Our target is a DUF2635 domain-containing protein from an unclassified Bradyrhizobium, possibly just one domain of it. The site is mostly loop, bordered by strands and a little helix, and the binder is an antibody Fv.

The target sequence: MKNVFVKPARDADGNPMLVRDPQTMTPLDPAGEWKPLSQFWSRRLRDADVIEAAASPATVIAPPASPAQPLG

The starting antibody: VH: EVKLQQSGAELVKPGASVKLSCTASGFSISSYYMHWVKQRPGQGLEWIGRIKPSNRDTKYDPKFQGKATITVDMYSNIAYLRLTSLTSEDTAVYYCGRGLGTRRGPLWGAGTTVTVSS VL: DIELTQSPSSVPVTLGESVSISCRSSTSLLDSFGDNLLYWFLQRPGQSPQLLIYYASDRASGVSDRFSGSGSGTDFTLRISRVEAGDFGVYYCLQIQDGIHTFGSGTKLEIK

Computed backbone of the complex, before any changes:
């Protein structure tokens, strides 16, 4: 599955919207996180709750979705 | 259909007050920030302020403190702009907008012209 | 208070040519979460302002890729490639800090 770097969209005051990852139950980091392009995250992108962004050098170093691991 | 319908043009005397209305159709204003923007003839856009209707929290550009008051009637789905102590500087078109500053962009009303003339 | 200064105040452009316009902020618009809360709008004659660019460089849905935004901090640029008749009007930058919005002074794009 393709991974994308996403961050919350901003509300009209400029505050990050609260978006929770349904698997971890934690809020999406306002600075962005790597997420799989699942139905959930695709819907958030379509509905304008999150945006696709360029990862910073620090966040690019360790993308959360690595290639398949041997024996899981 | 999602739209904002603004009240009609106003011709008013200096020193008077006026209350402009912005009626939402197709959505509830309780779910969105509502903004007001001023544009004088041949001039640029000036942000007046916004209201968060759920708690009626307001913010204004300092230039409009004491000049403008933004309110809502959530039952009727209307945002209001009240302008006081009118002068010729207040002659302008006033736009209401939903969600200015969001990535989807604002939904605008068509504007209300206020003319302050003696 | 934040000031947004746009330059030039007007620019005549021939159809098919490219143009860049500038927006300069008195304070940095890069926030603590890594976004520049800087937006570009086009107001065509007799129309309401249309969002073109959000967060300095991201195109709004349905906006032609002839429009591109760039910059960070205090200096921002909107580039319009292959100018078409529908591109004429006044361009405004907008910033948001602490819920307070500020429009730039405006740049009028007019046919040469």
């Amino acid at each position: 599955m393709k991974n994308v770097f996403v961050k919350p969209a901003r509300d009209a005051d400029g505050n990050p919207m609260l978006v929770r990852d349904p698997q971890t139950m934690t809020p999406l980091d306002p600075a962005g996180e790597w997420k799989p392009l699942s139905q959930f995250w695709s819907r958030r992108l379509r509905d304008a709750d999150v945006i696709e962004a360029a990862a910073s050098p620090a966040t690019v170093i360790a993308p959360p979705a690595s290639p398949a691991q041997p024996l899981g | 259909e999602v739209k904002l319908q603004q009240s009609g043009a106003e011709l008013v005397k200096p020193g008077a007050s006026v209350k402009l209305s912005c009626t939402a159709s197709g959505f509830s204003i309780s779910s969105y920030y509502m903004h007001w923007v001023k544009q004088r003839p041949g001039q640029g856009l000036e942000w007046i302020g916004r209201i968060k209707p759920s708690n009626r929290d307001t913010k204004y550009d300092p230039k409009f403190q004491g000049k403008a008051t933004i309110t809502v009637d959530m039952y009727s789905n209307i945002a209001y702009l009240r302008l006081t102590s009118l002068t010729s500087e207040d002659t302008a078109v006033y736009y209401c907008g939903r969600g200015l500053g969001t990535r989807r962009g604002p939904l605008w009303g068509a504007g209300t012209t206020v003319t302050v003339s003696s | 208070d934040i000031e947004l200064t746009q330059s030039p105040s007007s620019v005549p452009v021939t159809l098919g040519e490219s143009v860049s316009i500038s927006c300069r902020s008195s304070t940095s618009l890069l926030d603590s979460f890594g976004d520049n809360l800087l937006y570009w709008f086009l107001q065509r004659p007799g129309q309401s302002p249309q969002l073109l660019i959000y967060y300095a460089s991201d195109r709004a849905s349905g906006v032609s890729d002839r429009f591109s935004g760039s910059g960070s901090g205090t200096d921002f640029t909107l580039r319009i490639s292959r100018v078409e008749a529908g591109d004429f009007g006044v361009y405004y930058c907008l910033q948001i800090q602490d819920g307070i919005h500020t429009f730039g002074s405006g740049t009028k794009l007019e046919i040469k």

Every structure and outcome here is computed, not measured. H: and L: mark the antibody's heavy and light chains, each numbered sequentially, and residues without a prefix belong to the target. At the start, the antibody surrounds the loop from Arg10 to Gly14 and reaches across to Ala48 and Ile51.

We begin with L:G99T, and the call is that predicted binding is sharply down. In CDR-L3, L:Gly99 makes a backbone-to-backbone hydrogen bond with Asp13. With threonine, the model cannot place the antibody confidently, perhaps because so close an approach leaves little room for a side chain.

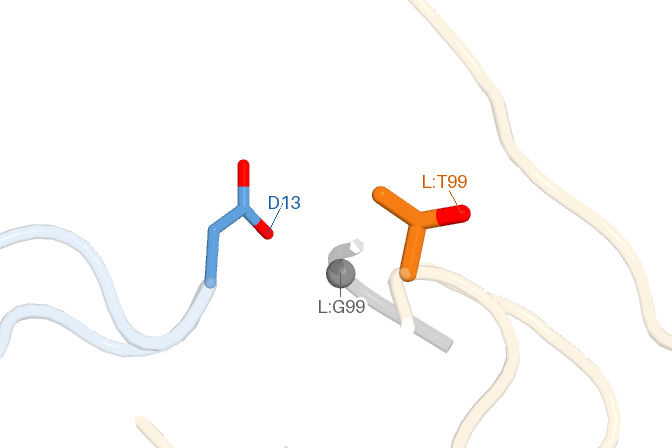
L:G99T near Asp13, laid onto the earlier pose, with old side chains gray, new ones orange and target residues blue. Each close-up shows one of several predicted models, with close polar atoms joined by dashes; the discussion ignores those that don't recur across predictions.

Modeling suggests that with H:H35R+L:Y55F+L:I96F+L:H101N the binder loses much of its affinity. L:Tyr55 and L:His101 originally hydrogen-bond to the backbone at Arg10 and Ala12, L:Ile96 rests against Asp13, and H:His35 grazes Ala12. No reliable arrangement emerges afterward, so we cannot single out a mutation.

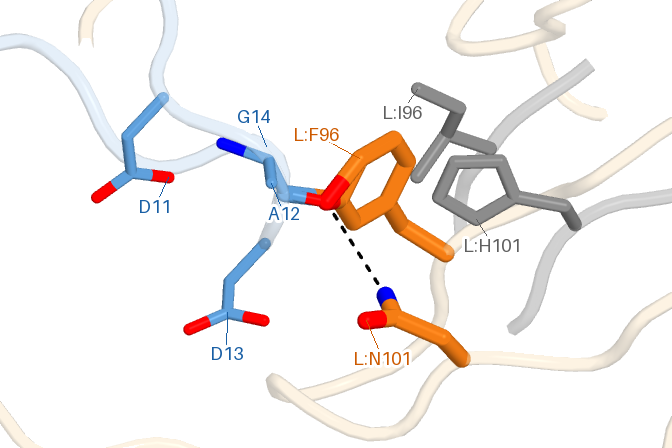
L:I96F+L:H101N beside Asp11, Ala12, Asp13 and Gly14.

The H:Y33K+H:R103Y variant looks, by prediction, like a far worse binder than the running best. H:Tyr33 covers Asp11 through Asp13, while H:Arg103 contacts Ala48, Ile51 and the Val50 backbone. Lysine might seem suited to those aspartates, but the variant's placement is too uncertain to interpret.

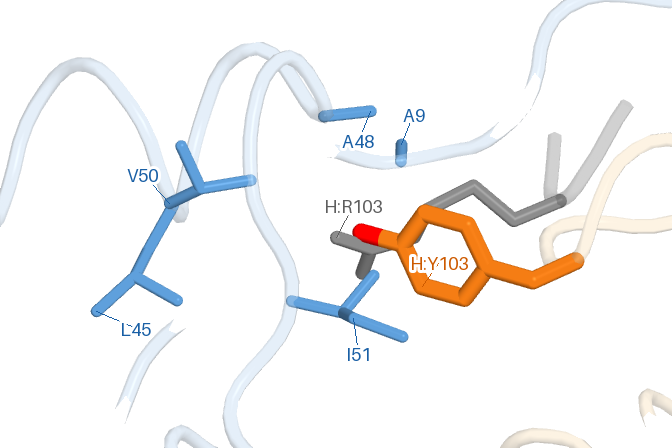
H:R103Y near Ala48, Val50 and Ile51.

L:D58Y, set against the running best, is a stronger binder in the model. The CDR-L2 aspartate has no lasting contact, whereas tyrosine lies against Ile51, plausibly burying more of that hydrophobic side chain. We carry it forward.

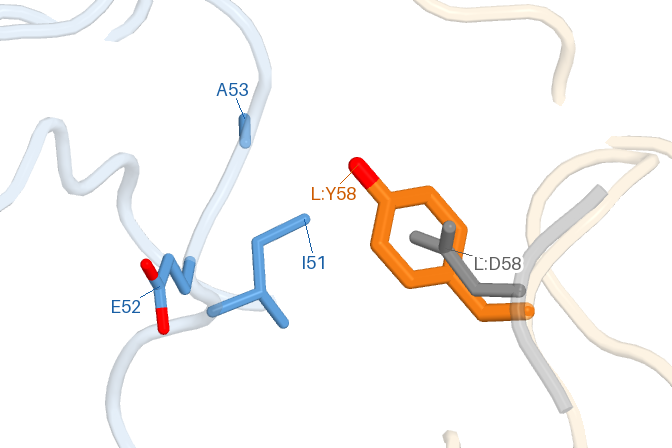
L:D58Y beside Ile51, Glu52 and Ala53.

Introducing H:S28T+H:Y33F+H:G99S+H:P106E increases predicted affinity. H:Phe33 gives up the tyrosine's hydrogen bonds to Asp11 and Asp13 but still covers Asp11 and Ala12. H:Ser99 newly brushes Ala12, the other two positions stay off the target, and H:Thr102 and H:Arg103 shed contacts. These changes don't explain the gain, but all four mutations stay.

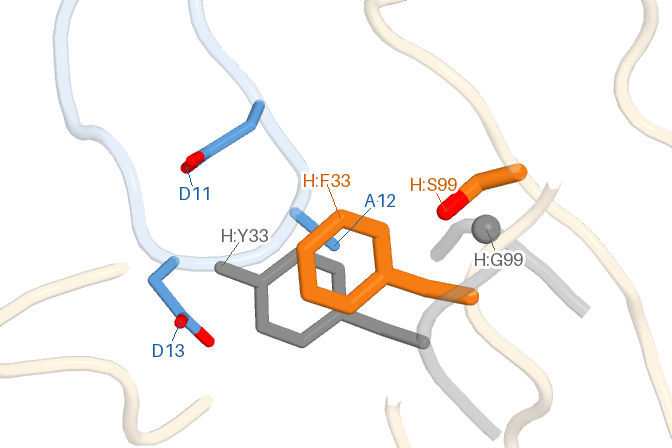
H:Y33F+H:G99S near Asp11, Ala12 and Asp13.

With H:T102E+L:L37Y in place, the target is expected to be engaged far worse. H:Thr102 only skims Arg10, while L:Leu37 in CDR-L1 nestles against Arg10 and Gly14. The model finds no convincing complex, and either replacement could be disturbing this loop.

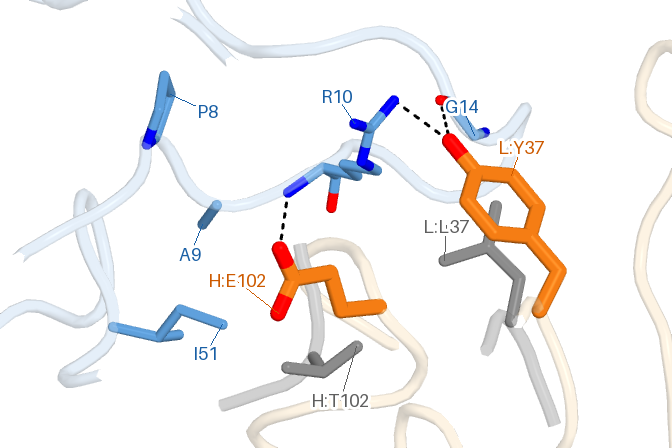
H:T102E+L:L37Y around Ala9, Arg10 and Gly14.

For L:L37V alone, the call is a steep fall in predicted binding. The shorter valine loses Gly14 and scarcely reaches Arg10, although L:Tyr54 picks up Ile51. Leucine's particular length and shape probably matter here.

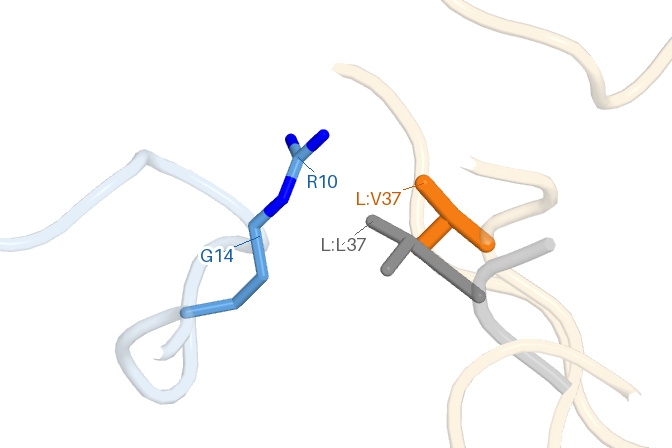
L:L37V beside Arg10 and Gly14.

Modeling suggests that with H:R103P+L:H101K the binder gains affinity. Proline gives up the arginine's contact with Ala48, and lysine loses the histidine's hydrogen bond to the Ala12 backbone. Elsewhere, H:Phe33 gains Asp13 and L:Ile96 gains Gly14, so the loop may sit more snugly. The pair joins the running best.

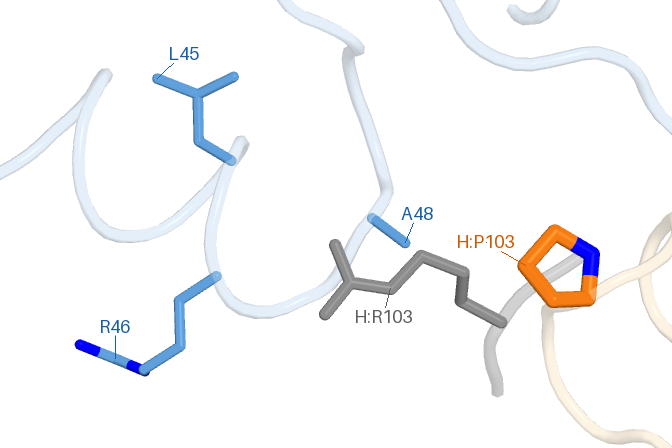
H:R103P near Leu45, Arg46 and Ala48.

L:D35W+L:G99K looks like a worse binder in the prediction. In CDR-L1, tryptophan spreads over Lys7, Arg10, Ile51 and Ala53, but sacrifices the aspartate's salt bridges to Lys7 and Arg10. L:Lys99 touches Asp13 without glycine's backbone bond. The extra packing apparently cannot repay those polar losses.

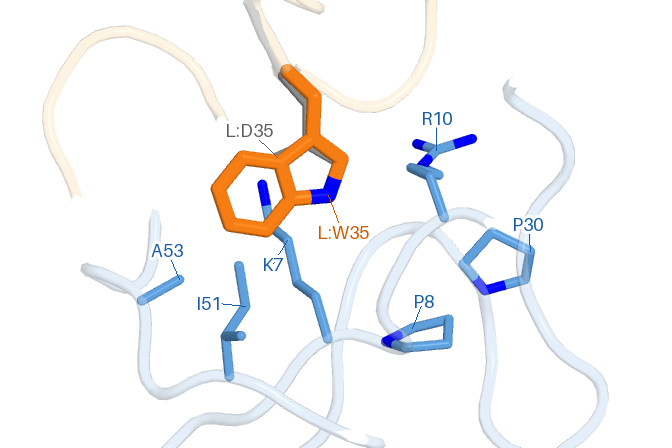
L:D35W among Lys7, Arg10, Ile51 and Ala53.

H:R104N, set against the running best, is predicted to be a roughly equivalent binder. This CDR-H3 arginine lies on Met17 and Ala48 and forms a salt bridge with Asp49. Asparagine keeps Ala48 and hydrogen-bonds to Asp49 and the backbone of Asp47 and Ala48, seemingly a fair exchange. Arginine stays.

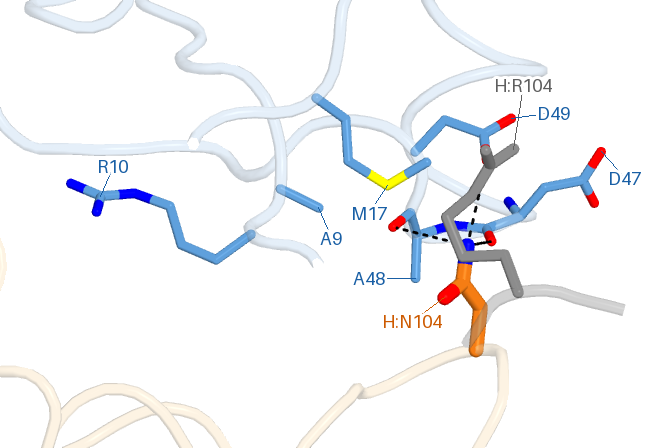
H:R104N near Met17, Asp47, Ala48 and Asp49.

Introducing L:Y55F+L:Y58T greatly decreases predicted affinity. L:Phe55 still covers Arg10 and Ile51, but lacks the hydroxyl for bonding to the Arg10 backbone. L:Thr58 loses both Ile51 and the tyrosine's hydrogen bond to the Glu52 backbone, and L:Leu37 slips off Gly14. Either tyrosine, or both, may matter.

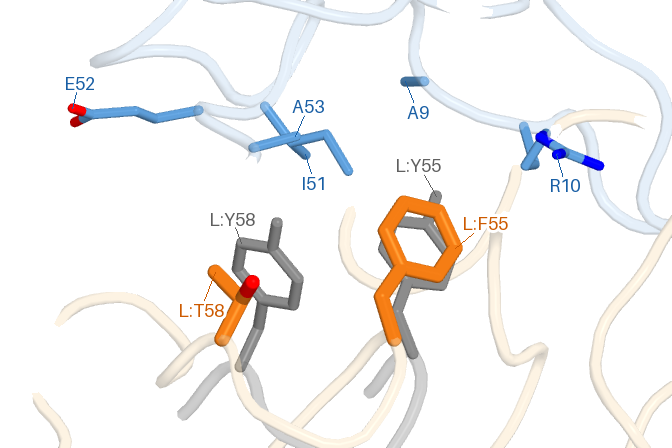
L:Y55F+L:Y58T beside Arg10, Ile51 and Glu52.

With H:R50H+H:G101K in place, modeled engagement is worse. In CDR-H2, histidine trades the arginine's salt bridge to Asp13 for a hydrogen bond. Where glycine grazed the loop, H:Lys101 reaches Met17, Ala48 and Asp49, and H:Lys59 now pairs with Asp13. But L:Leu37 loses Gly14 and L:Ile96 loses both its partners, which may outweigh the new charge pairs.

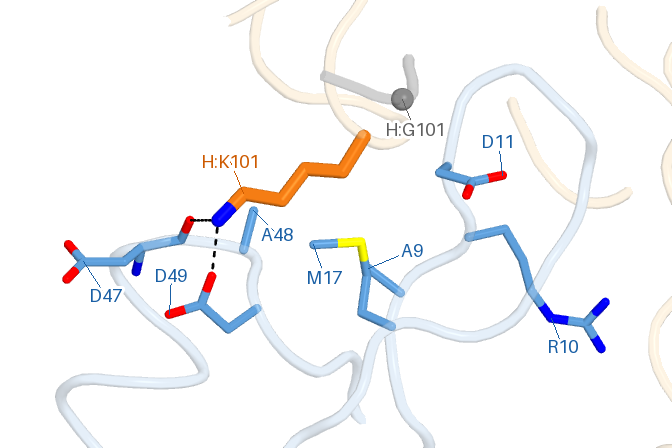
H:G101K near Met17, Asp47, Ala48 and Asp49.

For H:F33Y+H:G101M+L:F33I+L:Y55L, the call is that predicted binding is down. H:Tyr33 restores hydrogen bonds to Asp11 and Asp13, and H:Met101 makes no stable contact. L:Ile33 keeps Pro16 and Pro30 and adds Arg10 and Ala31, but loses a backbone bond to Lys7. L:Leu55 gives up Ile51 and the Arg10 backbone bond, one possible cost among several.

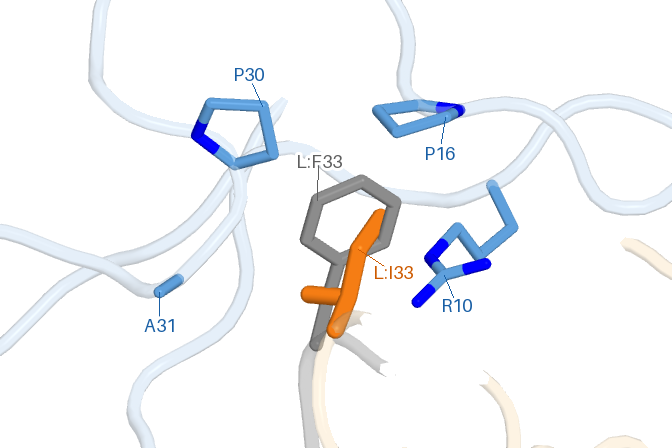
L:F33I among Arg10, Pro16, Pro30 and Ala31.

Modeling suggests that with H:R104P+L:D31F+L:L37M+L:Y54L the binder loses a great deal of affinity. The salt bridges from H:Arg104 to Asp49 and from L:Asp31 to Arg10 both disappear. L:Met37 holds Arg10 but misses Gly14, and framework L:Leu54 loses a faint touch on Ile51. New hydrogen bonds from H:Thr102 seem insufficient compensation.

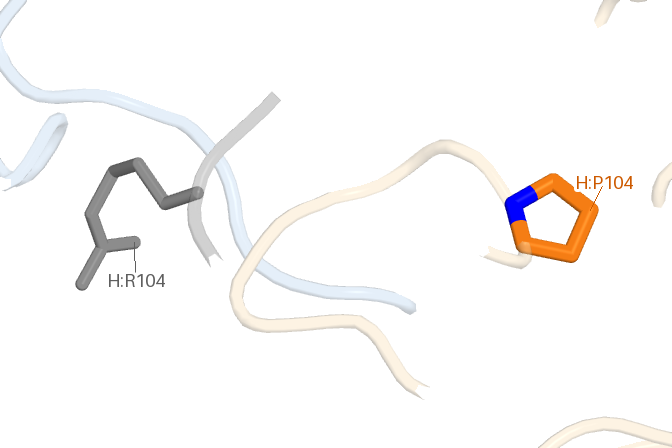
H:R104P, with the old binder laid onto the new pose and no target residue close enough to draw.

H:F33L+H:K59Y looks like a weaker binder in the model. Leucine touches Ala12 and Asp13 just as phenylalanine does, while H:Tyr59 loses the lysine's slight contact with Asp13. L:Ile96 also leaves Asp13, so a looser fit around that residue is a possible cause.

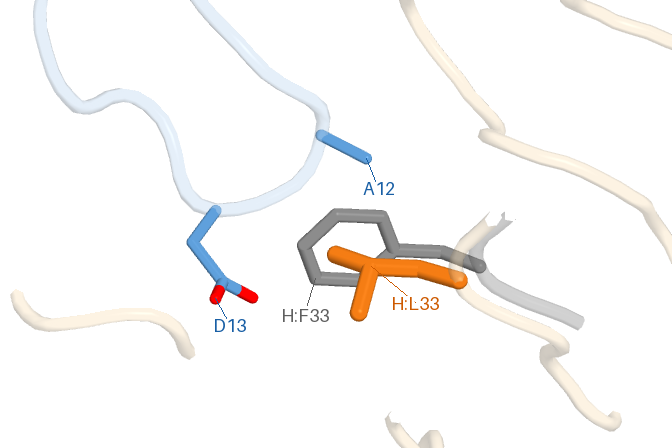
H:F33L beside Ala12 and Asp13.

H:E106Q+L:F33D, set against the running best, is computed to bind more weakly. Neither residue at H:106 settles on the target. L:Asp33 gains a salt bridge to Arg10 and keeps Pro30, but loses Pro16, and L:Ile96 loses Gly14. An aromatic face probably suits these prolines better than a charge.

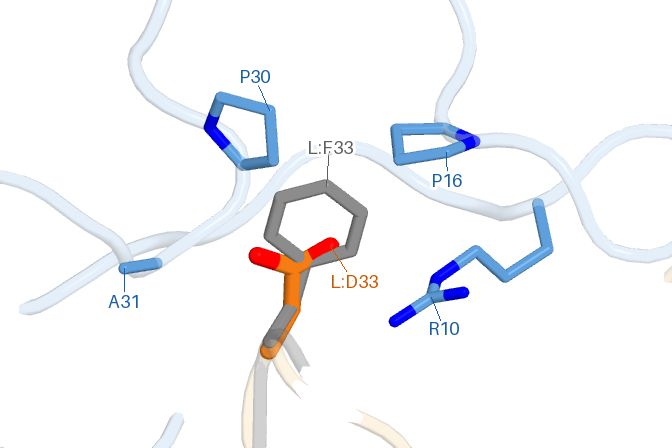
L:F33D near Arg10, Pro16 and Pro30.

Introducing L:D31A+L:L37D sharply decreases expected affinity. The salt bridge to Arg10 effectively moves from L:31 to L:37, at the price of leucine's packing on Arg10 and Gly14. L:Ser32 adds hydrogen bonds to Arg10, but polar contacts seem unable to replace the original arrangement.

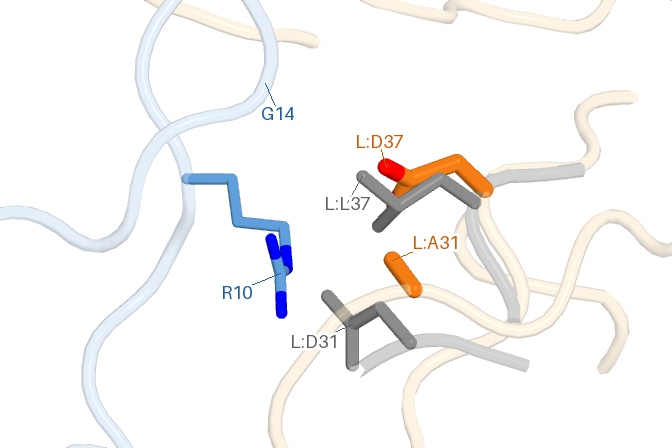
L:D31A+L:L37D beside Arg10 and Gly14.

With H:F33P+H:K59Y+L:Y54K+L:I96E in place, predicted engagement is far worse. H:Pro33 keeps only Ala12, and H:Tyr59 and L:Lys54 lose their light contacts. L:Glu96 hydrogen-bonds to the Gly14 backbone but puts a negative charge against Asp13, where repulsion is plausible. The antibody also shifts on the target, clouding any single explanation.

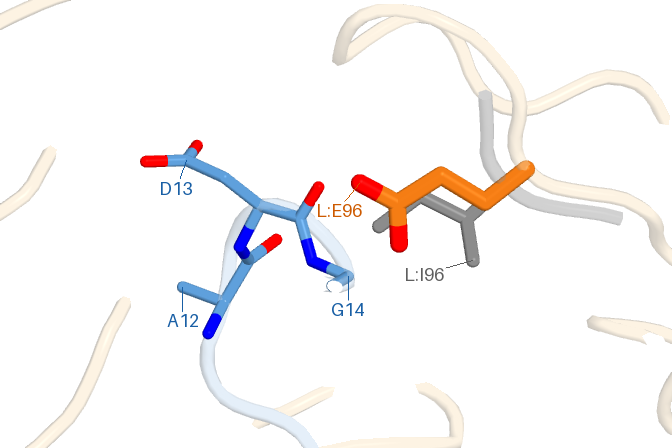
L:I96E near Ala12, Asp13 and Gly14.

The best design overall therefore carries H:S28T+H:Y33F+H:G99S+H:R103P+H:P106E and L:D58Y+L:H101K. It is predicted to bind far better than the start, with moderate confidence in the modeled interface.

Its sequence: VH: EVKLQQSGAELVKPGASVKLSCTASGFTISSYFMHWVKQRPGQGLEWIGRIKPSNRDTKYDPKFQGKATITVDMYSNIAYLRLTSLTSEDTAVYYCGRSLGTPRGELWGAGTTVTVSS VL: DIELTQSPSSVPVTLGESVSISCRSSTSLLDSFGDNLLYWFLQRPGQSPQLLIYYASYRASGVSDRFSGSGSGTDFTLRISRVEAGDFGVYYCLQIQDGIKTFGSGTKLEIK

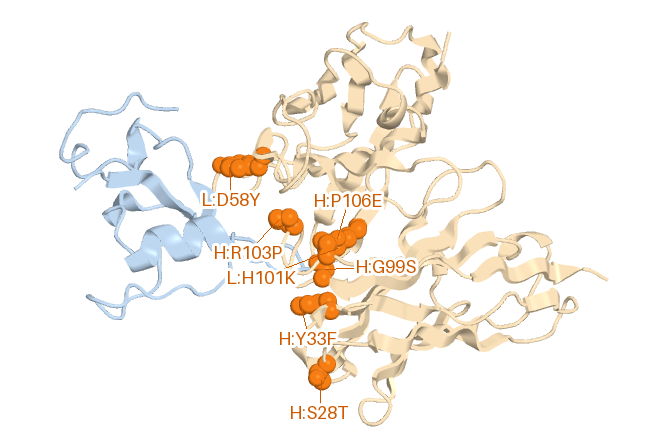
The final complex, with the target pale blue, the binder pale orange and side chains that differ from the start as orange spheres.

So what does this target want? The predictions favor a close fit around the loop from Arg10 to Gly14, with opposite charges placed against it: L:Asp31 and L:Asp35 for Arg10, the latter also serving Lys7, and H:Arg50 for Asp13. They favor hydrophobic packing from L:Leu37, L:Ile96 and H:Phe33 on that loop, and from L:Phe33 on Pro16 and Pro30. Tyrosines at L:55 and L:58 both cover Ile51 and hydrogen-bond to the target's backbone. Near Asp49, H:104 accepts either arginine or asparagine.

The predictions argue against replacing L:Gly99, shortening L:Leu37, or trading the loop's established packing and salt bridges for new contacts elsewhere. The evidence is clearest for L:Gly99, L:Leu37, L:Tyr58 and H:104, each changed on its own; the other preferences are inferred from mutations made together.